# A minibinder and a barstar domain from Xylella

The target is a barstar (barnase inhibitor) domain-containing protein from Xylella.

Target sequence: MNSNTLRLDPSDPRSSRVYRVASSDLPHLAAVTHAAGLQVIHVNLHQCRDKATLLLELATQLNFPKSFGHNWDALADALRDLSWLAASGGQALLLDGIATLAQQAADTHAILLDILEEATASWANDSRVFMVFVADTD

Starting binder sequence: NEIEEAEKSLKKIAKKIIKVIKIALEDPEKVDKKEVEKIYKELRKYLKYEKGRVVKFVFKGVVKSRSKELLQIYLQYFESLNN

The two are predicted to dock like this:
């Protein structure tokens, strides 16, 4: 059996990954993931230039609890929780407009990617679908 | 009814799109541009239906994509329409 075959079934926790895509891919991916039954969450990060603005926009647009601590550990915990967003469905998170952060704050962008990869791996281990599309290849 | 007949037709079109995706996954240069245009022409008939608009929109993603990873996501979508 070829275990390296990509499986992109929204009921398959192996789909819980970080996908690096172009901004122009996001509308198509939104349509596909919505049709697959995932809660589609579109996050606009065009104004994010550093850690502080990134954490603020994520907390705002993902409706993090008021107790959110605005630090990397808090973000990692929040992304492994997300219980305040949807009942029990899987999620597709579309991170749009992140190219400015990648260019102007590369270390912050790298840390975000690491946190997203850890969060998606955690959801995969919990047998839940969490697909994250990061629009940073255009 | 008319909606059921449209869904049946879209499933047939999806089977054609699946073949295009499988060719693109092996070698994008083997994708027949005439077959792509034929699929768009067939889809035009169903744009008055939401499902037809979604199928066309996702097919546009297939034609644009040079990513095997994204083509596999699109493949799963079209395969699911035939379940």
């Amino acid at each position: 059996m070829n275990s390296n075959t990509l499986r992109l079934d929204p009921s398959d926790p192996r789909s819980s990954r970080v996908y690096r895509v172009a901004s122009s891919d996001l509308p198509h991916l939104a349509a596909v993931t919505h049709a697959a039954g995932l809660q589609v969450i579109h996050v606009n990060l065009h104004q994010c230039r550093d850690k502080a603005t990134l954490l603020l926009e994520l907390a705002t647009q993902l409706n993090f609890p008021k107790s959110f601590g605005h630090n990397w550990d808090a973000l990692a915990d929040a992304l492994r929780d997300l219980s305040w967003l949807a009942a029990s469905g899987g999620q597709a998170l579309l991170l749009d407009g992140i190219a400015t952060l990648a260019q102007q704050a590369a270390d912050t962008h790298a840390i975000l990617l690491d946190i997203l990869e850890e969060a998606t791996a955690s959801w995969a281990n919990d047998s839940r679908v969490f697909m994250v599309f990061v629009a940073d290849t255009d | 009814n008319e909606i059921e007949e449209a869904e049946k037709s879209l499933k047939k079109i999806a089977k054609k799109i699946i073949k295009v995706i499988k060719i693109a996954l092996e070698d994008p240069e083997k994708v027949d541009k005439k077959e792509v245009e034929k699929i768009y022409k067939e889809l035009r008939k169903y744009l008055k239906y939401e499902k037809g608009r979604v199928v066309k929109f996702v097919f546009k993603g297939v034609v644009k994509s040079r990513s095997k990873e994204l083509l596999q996501i699109y493949l799963q979508y079209f395969e699911s329409l035939n379940n």

All structures and outcomes here are computed predictions, not measurements.

## Helix 4 and the target's nonpolar surface

The binder substitution I73->F is predicted to weaken binding relative to the starting design, which serves as the first template. In helix 4, I73 lies against target L8, Y19 and L29, whereas the mutant cannot be placed reliably on the target. Phenylalanine is also hydrophobic, so the likely difficulty is the size and flat shape of its ring. The template keeps I73.

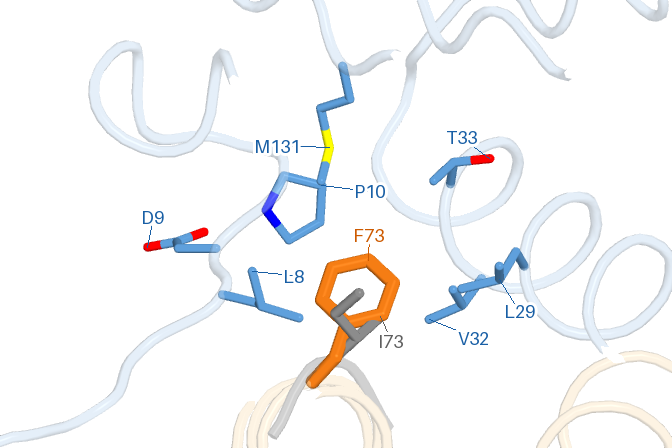
I73->F near target L8, L29, V32 and M131, with the old side chain in gray, the new one in orange and target residues in blue. In every panel, a dashed line is a polar contact in that particular model; some don't hold up in repeat predictions, and the text doesn't count them.

For K60->R + L70->N + Q72->M, the prediction is greatly impaired binding. In the template, K60 of helix 3 rests on target H28, while in helix 4 L70 meets target V21, D25 and L29, and Q72 meets target L6. The mutant has no well-defined binding position. A polar asparagine beside target V21 and L29 may be costly to bury, but its effect cannot be separated from the other two, and none is kept.

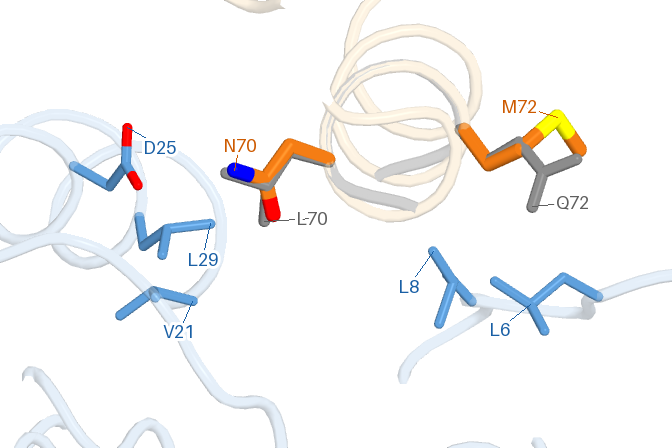
L70->N and Q72->M laid onto the template's pose, with target L6, L8, V21, D25 and L29.

Against the target, the Y74->K mutant is expected to perform far worse than the template. Binder Y74, in helix 4, covers H28, L29 and V32 on a target helix, and with lysine the arrangement of the two chains becomes uncertain. A flexible, charged side chain is probably a poor replacement for a broad ring on this largely nonpolar patch.

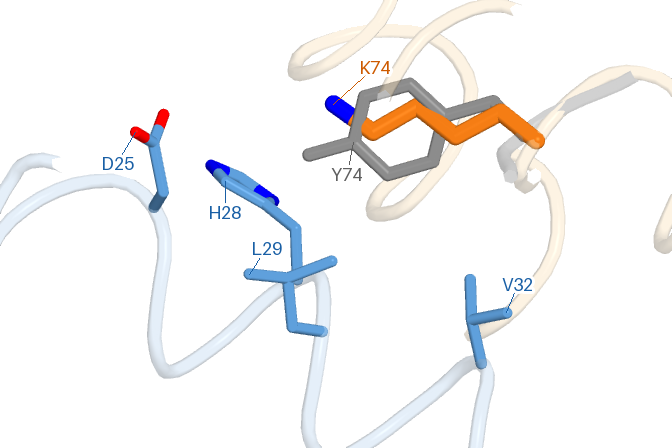
Y74->K superimposed on the template's pose, beside target D25, H28, L29 and V32.

When Y74->R is modeled, it appears to impair binding severely. Again no dependable complex emerges to replace the tyrosine's contacts with target H28, L29 and V32. Arginine has a flat end group and a charge opposite to nearby target D25, yet neither seems to make up for the uncharged ring. Y74 stays.

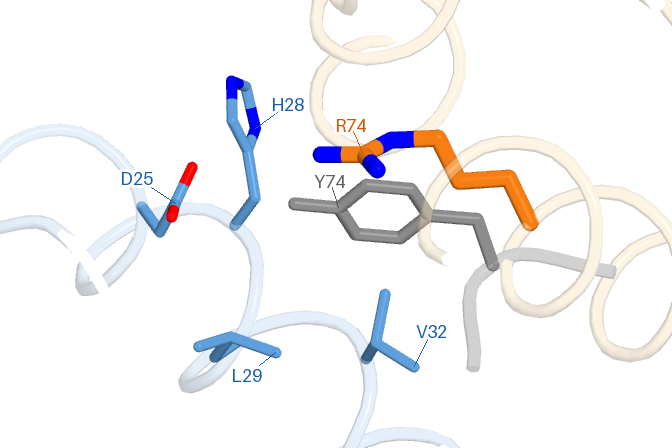
Y74->R with target D25, H28, L29 and V32.

Y77->V is predicted to weaken binding sharply. About one turn farther along helix 4, Y77 reaches target V32 and A35, and the mutant's position on the target is unresolved. Valine is much shorter and, being branched close to the backbone, less suited to a helix. Either property could contribute, and the template keeps its tyrosine.

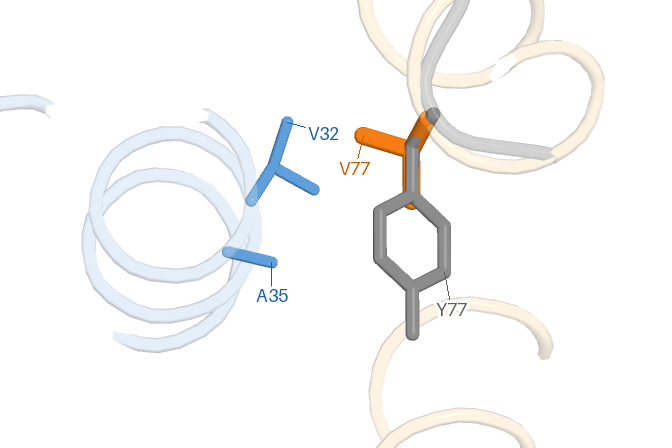
Y77->V laid onto the template's pose, with target V32 and A35.

## Around target D25 and H28

The calculation for L70->G gives improved binding, and this mutant becomes the template. Where leucine sits against target V21, D25 and L29, glycine only grazes V21 and D25. Other binder residues adjust: F57 reaches target A31, S65 forms a hydrogen bond to target D25, and S67 meets target V21. Meanwhile Y74 loses target V32, and Y77 loses target A35. Removing the side chain may let the binder settle differently, bringing the serines' hydroxyls toward the target aspartate.

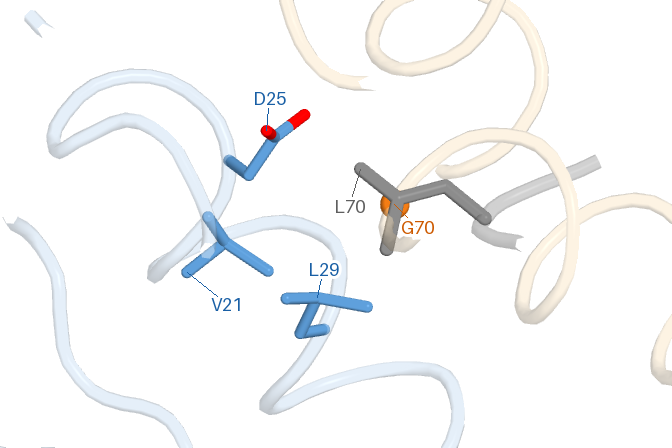
L70->G with target V21, D25 and L29.

The F57->E mutant is computed to perform far worse than this G70 template and is not kept. In helix 3, F57 lies against target P27, H28 and A31 and makes a backbone hydrogen bond with H28. Glutamate retains that bond, adds another to H28 and still touches H28 and A31, but loses P27. In this setting, the added polar bond apparently does not repay the loss of the ring's nonpolar contact.

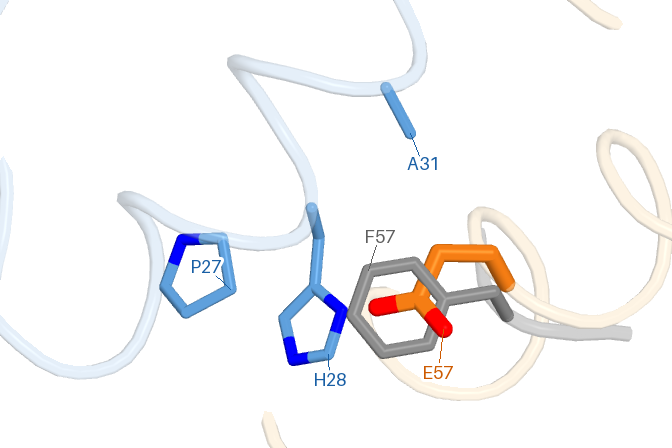
F57->E with target P27, H28 and A31.

Modeled together, F57->I + S67->V + Q76->A appear to impair binding. Binder I57 keeps the backbone bond with target H28 and the contact with A31, but no longer rests against P27 or H28. In the binder's loop, S67 touches target V21 and hydrogen-bonds to D25, whereas valine lacks the hydroxyl and only brushes target V21, A22, D25 and T137. A76 meets target L8, as Q76 does. The losses at 57 and 67 are plausible causes, though neither is isolated, and the template stands.

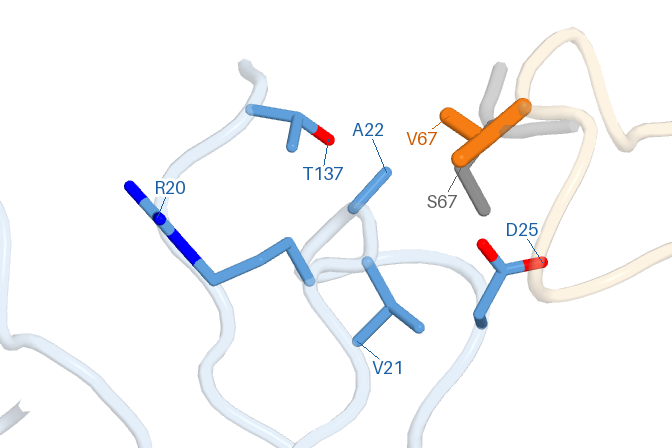
S67->V with target R20, V21, A22, D25 and T137.

## The binder's tyrosines and the target helix

Y77->L is predicted to weaken binding greatly. In this template Y77 touches target V32, and the leucine mutant has no trustworthy placement. Leucine suits a helix well, so helix preference alone cannot explain both this result and that of valine. The position seems to call for the reach, ring or hydroxyl of tyrosine, which is retained.

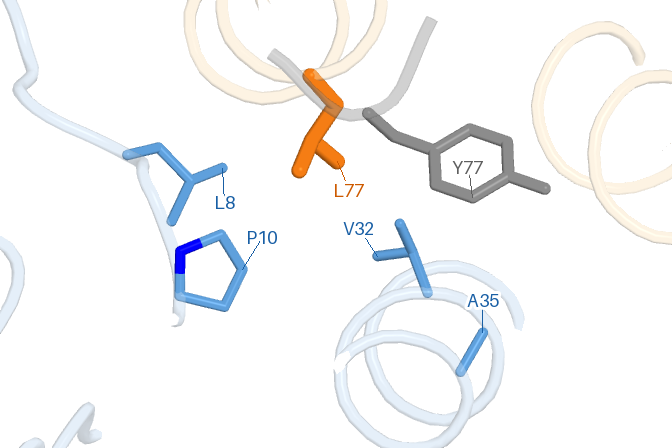
Y77->L with target L8, P10, V32 and A35.

For F57->S + K60->R + Y74->Q, the model indicates severely impaired binding. In the template all three binder residues touch target H28. F57 also covers target P27 and A31, while Y74 meets target L29 and hydrogen-bonds to D25. The mutant yields no clear binding geometry and is set aside. Losing both rings around the histidine is a reasonable explanation, though the share of each substitution is unknown.

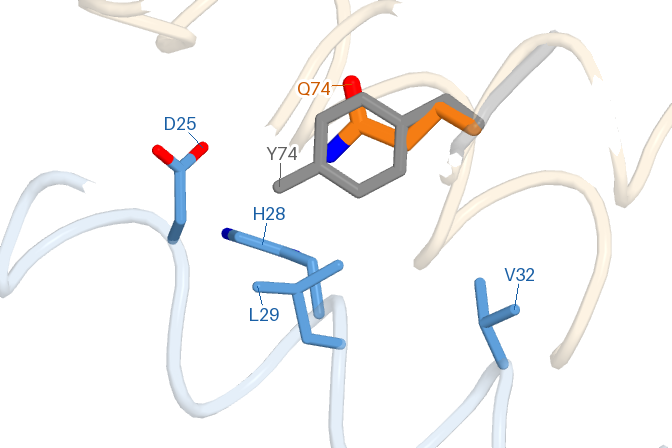
Y74->Q superimposed on the template's pose, with target D25, H28, L29 and V32.

## Charged side chains in and around the interface

The R44->E mutant is expected to bind better than the template, and E44 is carried forward alongside G70. This position is in binder helix 2, where neither arginine nor glutamate makes a persistent contact with the target. The contacts do not explain the gain, although reversing a charge could alter long-range electrostatics or the binder's own fold.

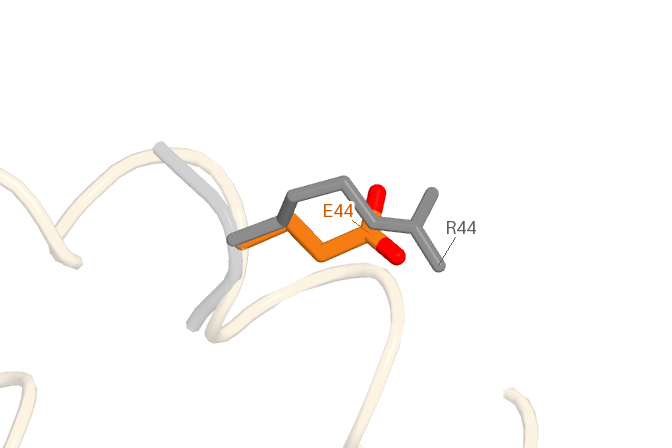
R44->E, with no target residue close enough to be drawn.

Modeled on the template that now carries E44 and G70, F57->E again appears to impair binding severely. As before, glutamate adds a hydrogen bond to target H28 and stays against H28 and A31, but gives up the phenylalanine's contact with target P27. The charge reversal at 44 does not rescue this exchange, and the template is unchanged.

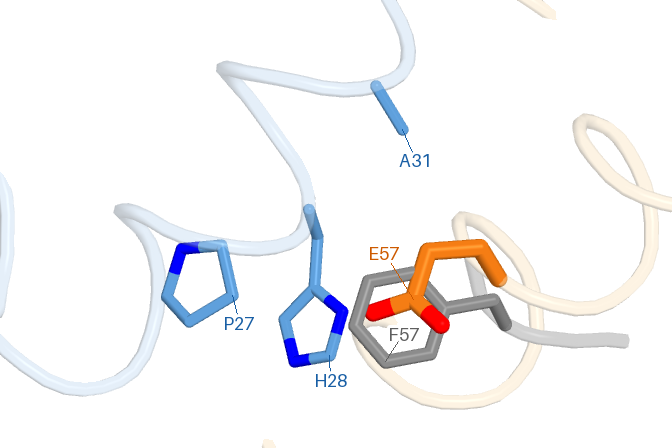
F57->E beside target P27, H28 and A31.

S67->D + E69->K + Q76->D is predicted to weaken binding drastically. In the template, S67 touches target V21 and hydrogen-bonds to D25, E69 forms a salt bridge with target R17 and lies against Y19, and Q76 meets target L6 and L8. The mutant sits differently on the target, and none of its new residues holds a lasting contact. In the old orientation D67 would face target D25 and K69 would face target R17, so repulsion between like charges is a likely contributor. None of the three is kept.

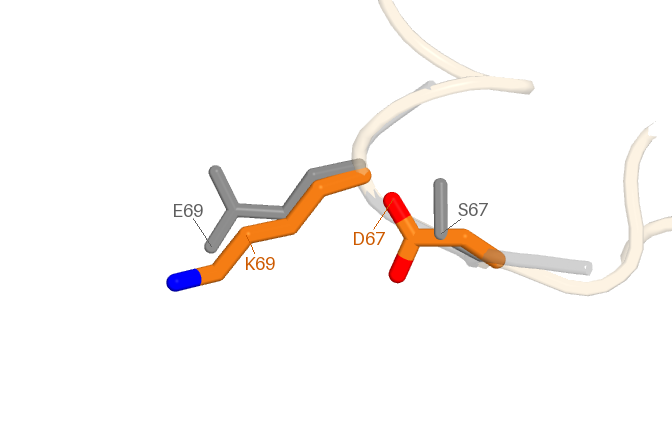
S67->D and E69->K, with the old binder laid onto the new pose and no target residue close enough to be drawn.

## Helices 3 and 4 together

For F57->E + G70->L + Q76->S, the prediction is improved binding, and all three enter the template. Here E57 preserves the phenylalanine's contacts with target P27, H28 and A31 and its backbone bond, while adding a hydrogen bond to H28. The restored L70 lies against target V21, D25 and L29. S76 meets target D9, in place of the glutamine's L6 and L8.

Elsewhere, binder V58 gains target A31, and K64 touches and hydrogen-bonds to target S24. Binder S65 and S67 release target D25, and S67 also leaves V21. A substitution that is strongly unfavorable alone in both G70 templates thus belongs to a favorable combination. Its partners may seat the binder so that glutamate can reach target P27, but no single substitution can be credited with the gain.

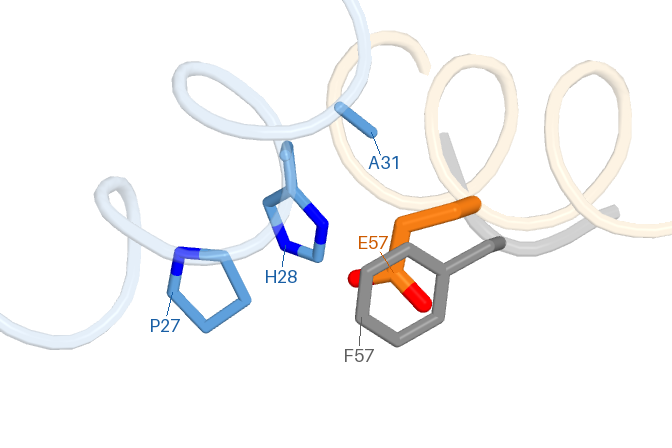
F57->E with target P27, H28 and A31 alongside.

Against the target, E57->W + L70->N + S76->D is computed to perform far worse than the new template and is not kept. The template's E57 engages target P27, H28 and A31, L70 covers target V21, D25 and L29, and S76 touches target D9. The mutant's placement is too uncertain for comparison. Tryptophan may be too bulky, and aspartate may repel target D9. Both mutants containing N70 fare very poorly, but neither tests it alone.

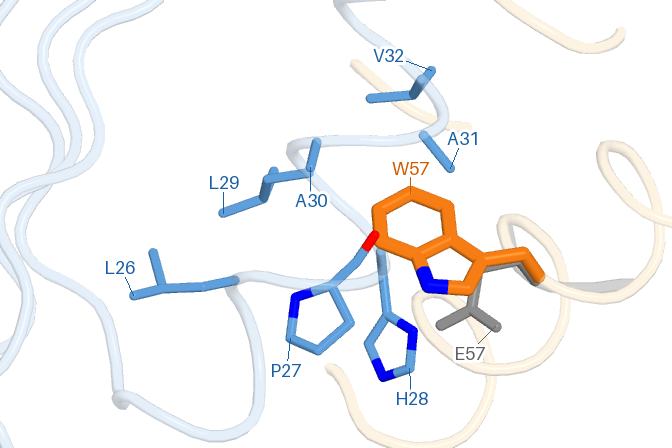
E57->W laid onto the template's pose, with the target stretch from L26 to V32.

In the model, E57->R + I73->E + E79->Q appears to impair binding severely, leaving the template as it is. Binder I73 now sits among target L8, Y19, V32, M131 and F133, E57 hydrogen-bonds to target H28, and E79 forms a salt bridge with target R7. No reliable complex is obtained for the mutant. Burying a charge at 73 is probably costly, though the charge reversal at 57 and the loss of charge at 79 may also matter.

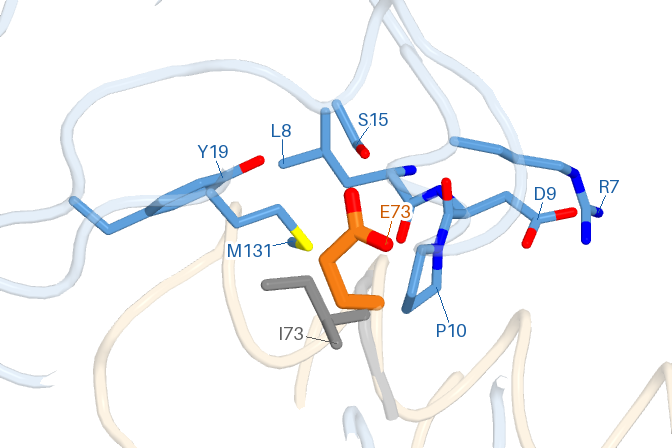
I73->E superimposed on the template's pose, with target residues including L8, P10, Y19 and M131.

## The interface as a whole

The best design in the series is the template produced by F57->E + G70->L + Q76->S. Because position 70 returns to leucine, it differs from the start by R44->E + F57->E + Q76->S. It is predicted to bind far better than the start, and its interface is modeled with confidence.

Final binder sequence: NEIEEAEKSLKKIAKKIIKVIKIALEDPEKVDKKEVEKIYKELEKYLKYEKGRVVKEVFKGVVKSRSKELLQIYLSYFESLNN

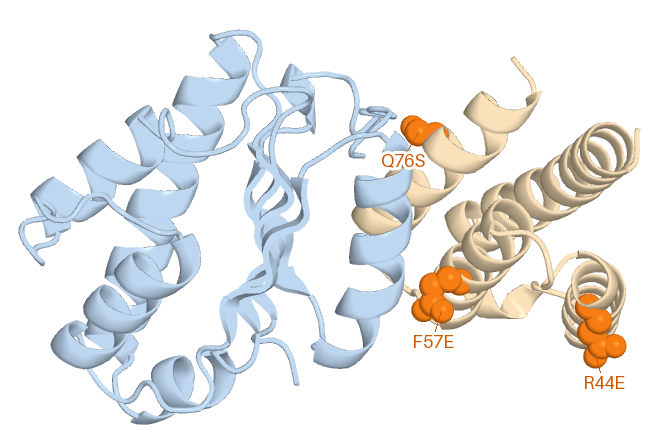
The whole final complex, with the target in pale blue, the binder in pale orange and side chains that differ from the start as orange spheres.

The predictions favor a binder whose helix 4 presents an uncharged, largely hydrophobic center. Isoleucine at 73 fits among target L8, Y19, V32, M131 and F133, and tyrosines at 74 and 77 cover the target helix from H28 to A35. Around this center, the best design matches the target's charges, with binder K64 facing target D25, E69 facing R17 and E79 facing R7. Away from the interface, glutamate is favored over arginine at binder position 44.

Binder positions 57, 70 and 76 are best chosen together. With G70 and Q76, the predictions prefer phenylalanine at 57, while E57 with L70 and S76 ranks higher still. Both arrangements keep residue 57 against target P27, H28 and A31.

The predictions disfavor phenylalanine at binder position 73, a positive charge at 74, and valine or leucine at 77. On the weaker evidence of combined substitutions, they also argue against asparagine at 70, a buried charge at 73, and like charges placed opposite target D9, R17 or D25.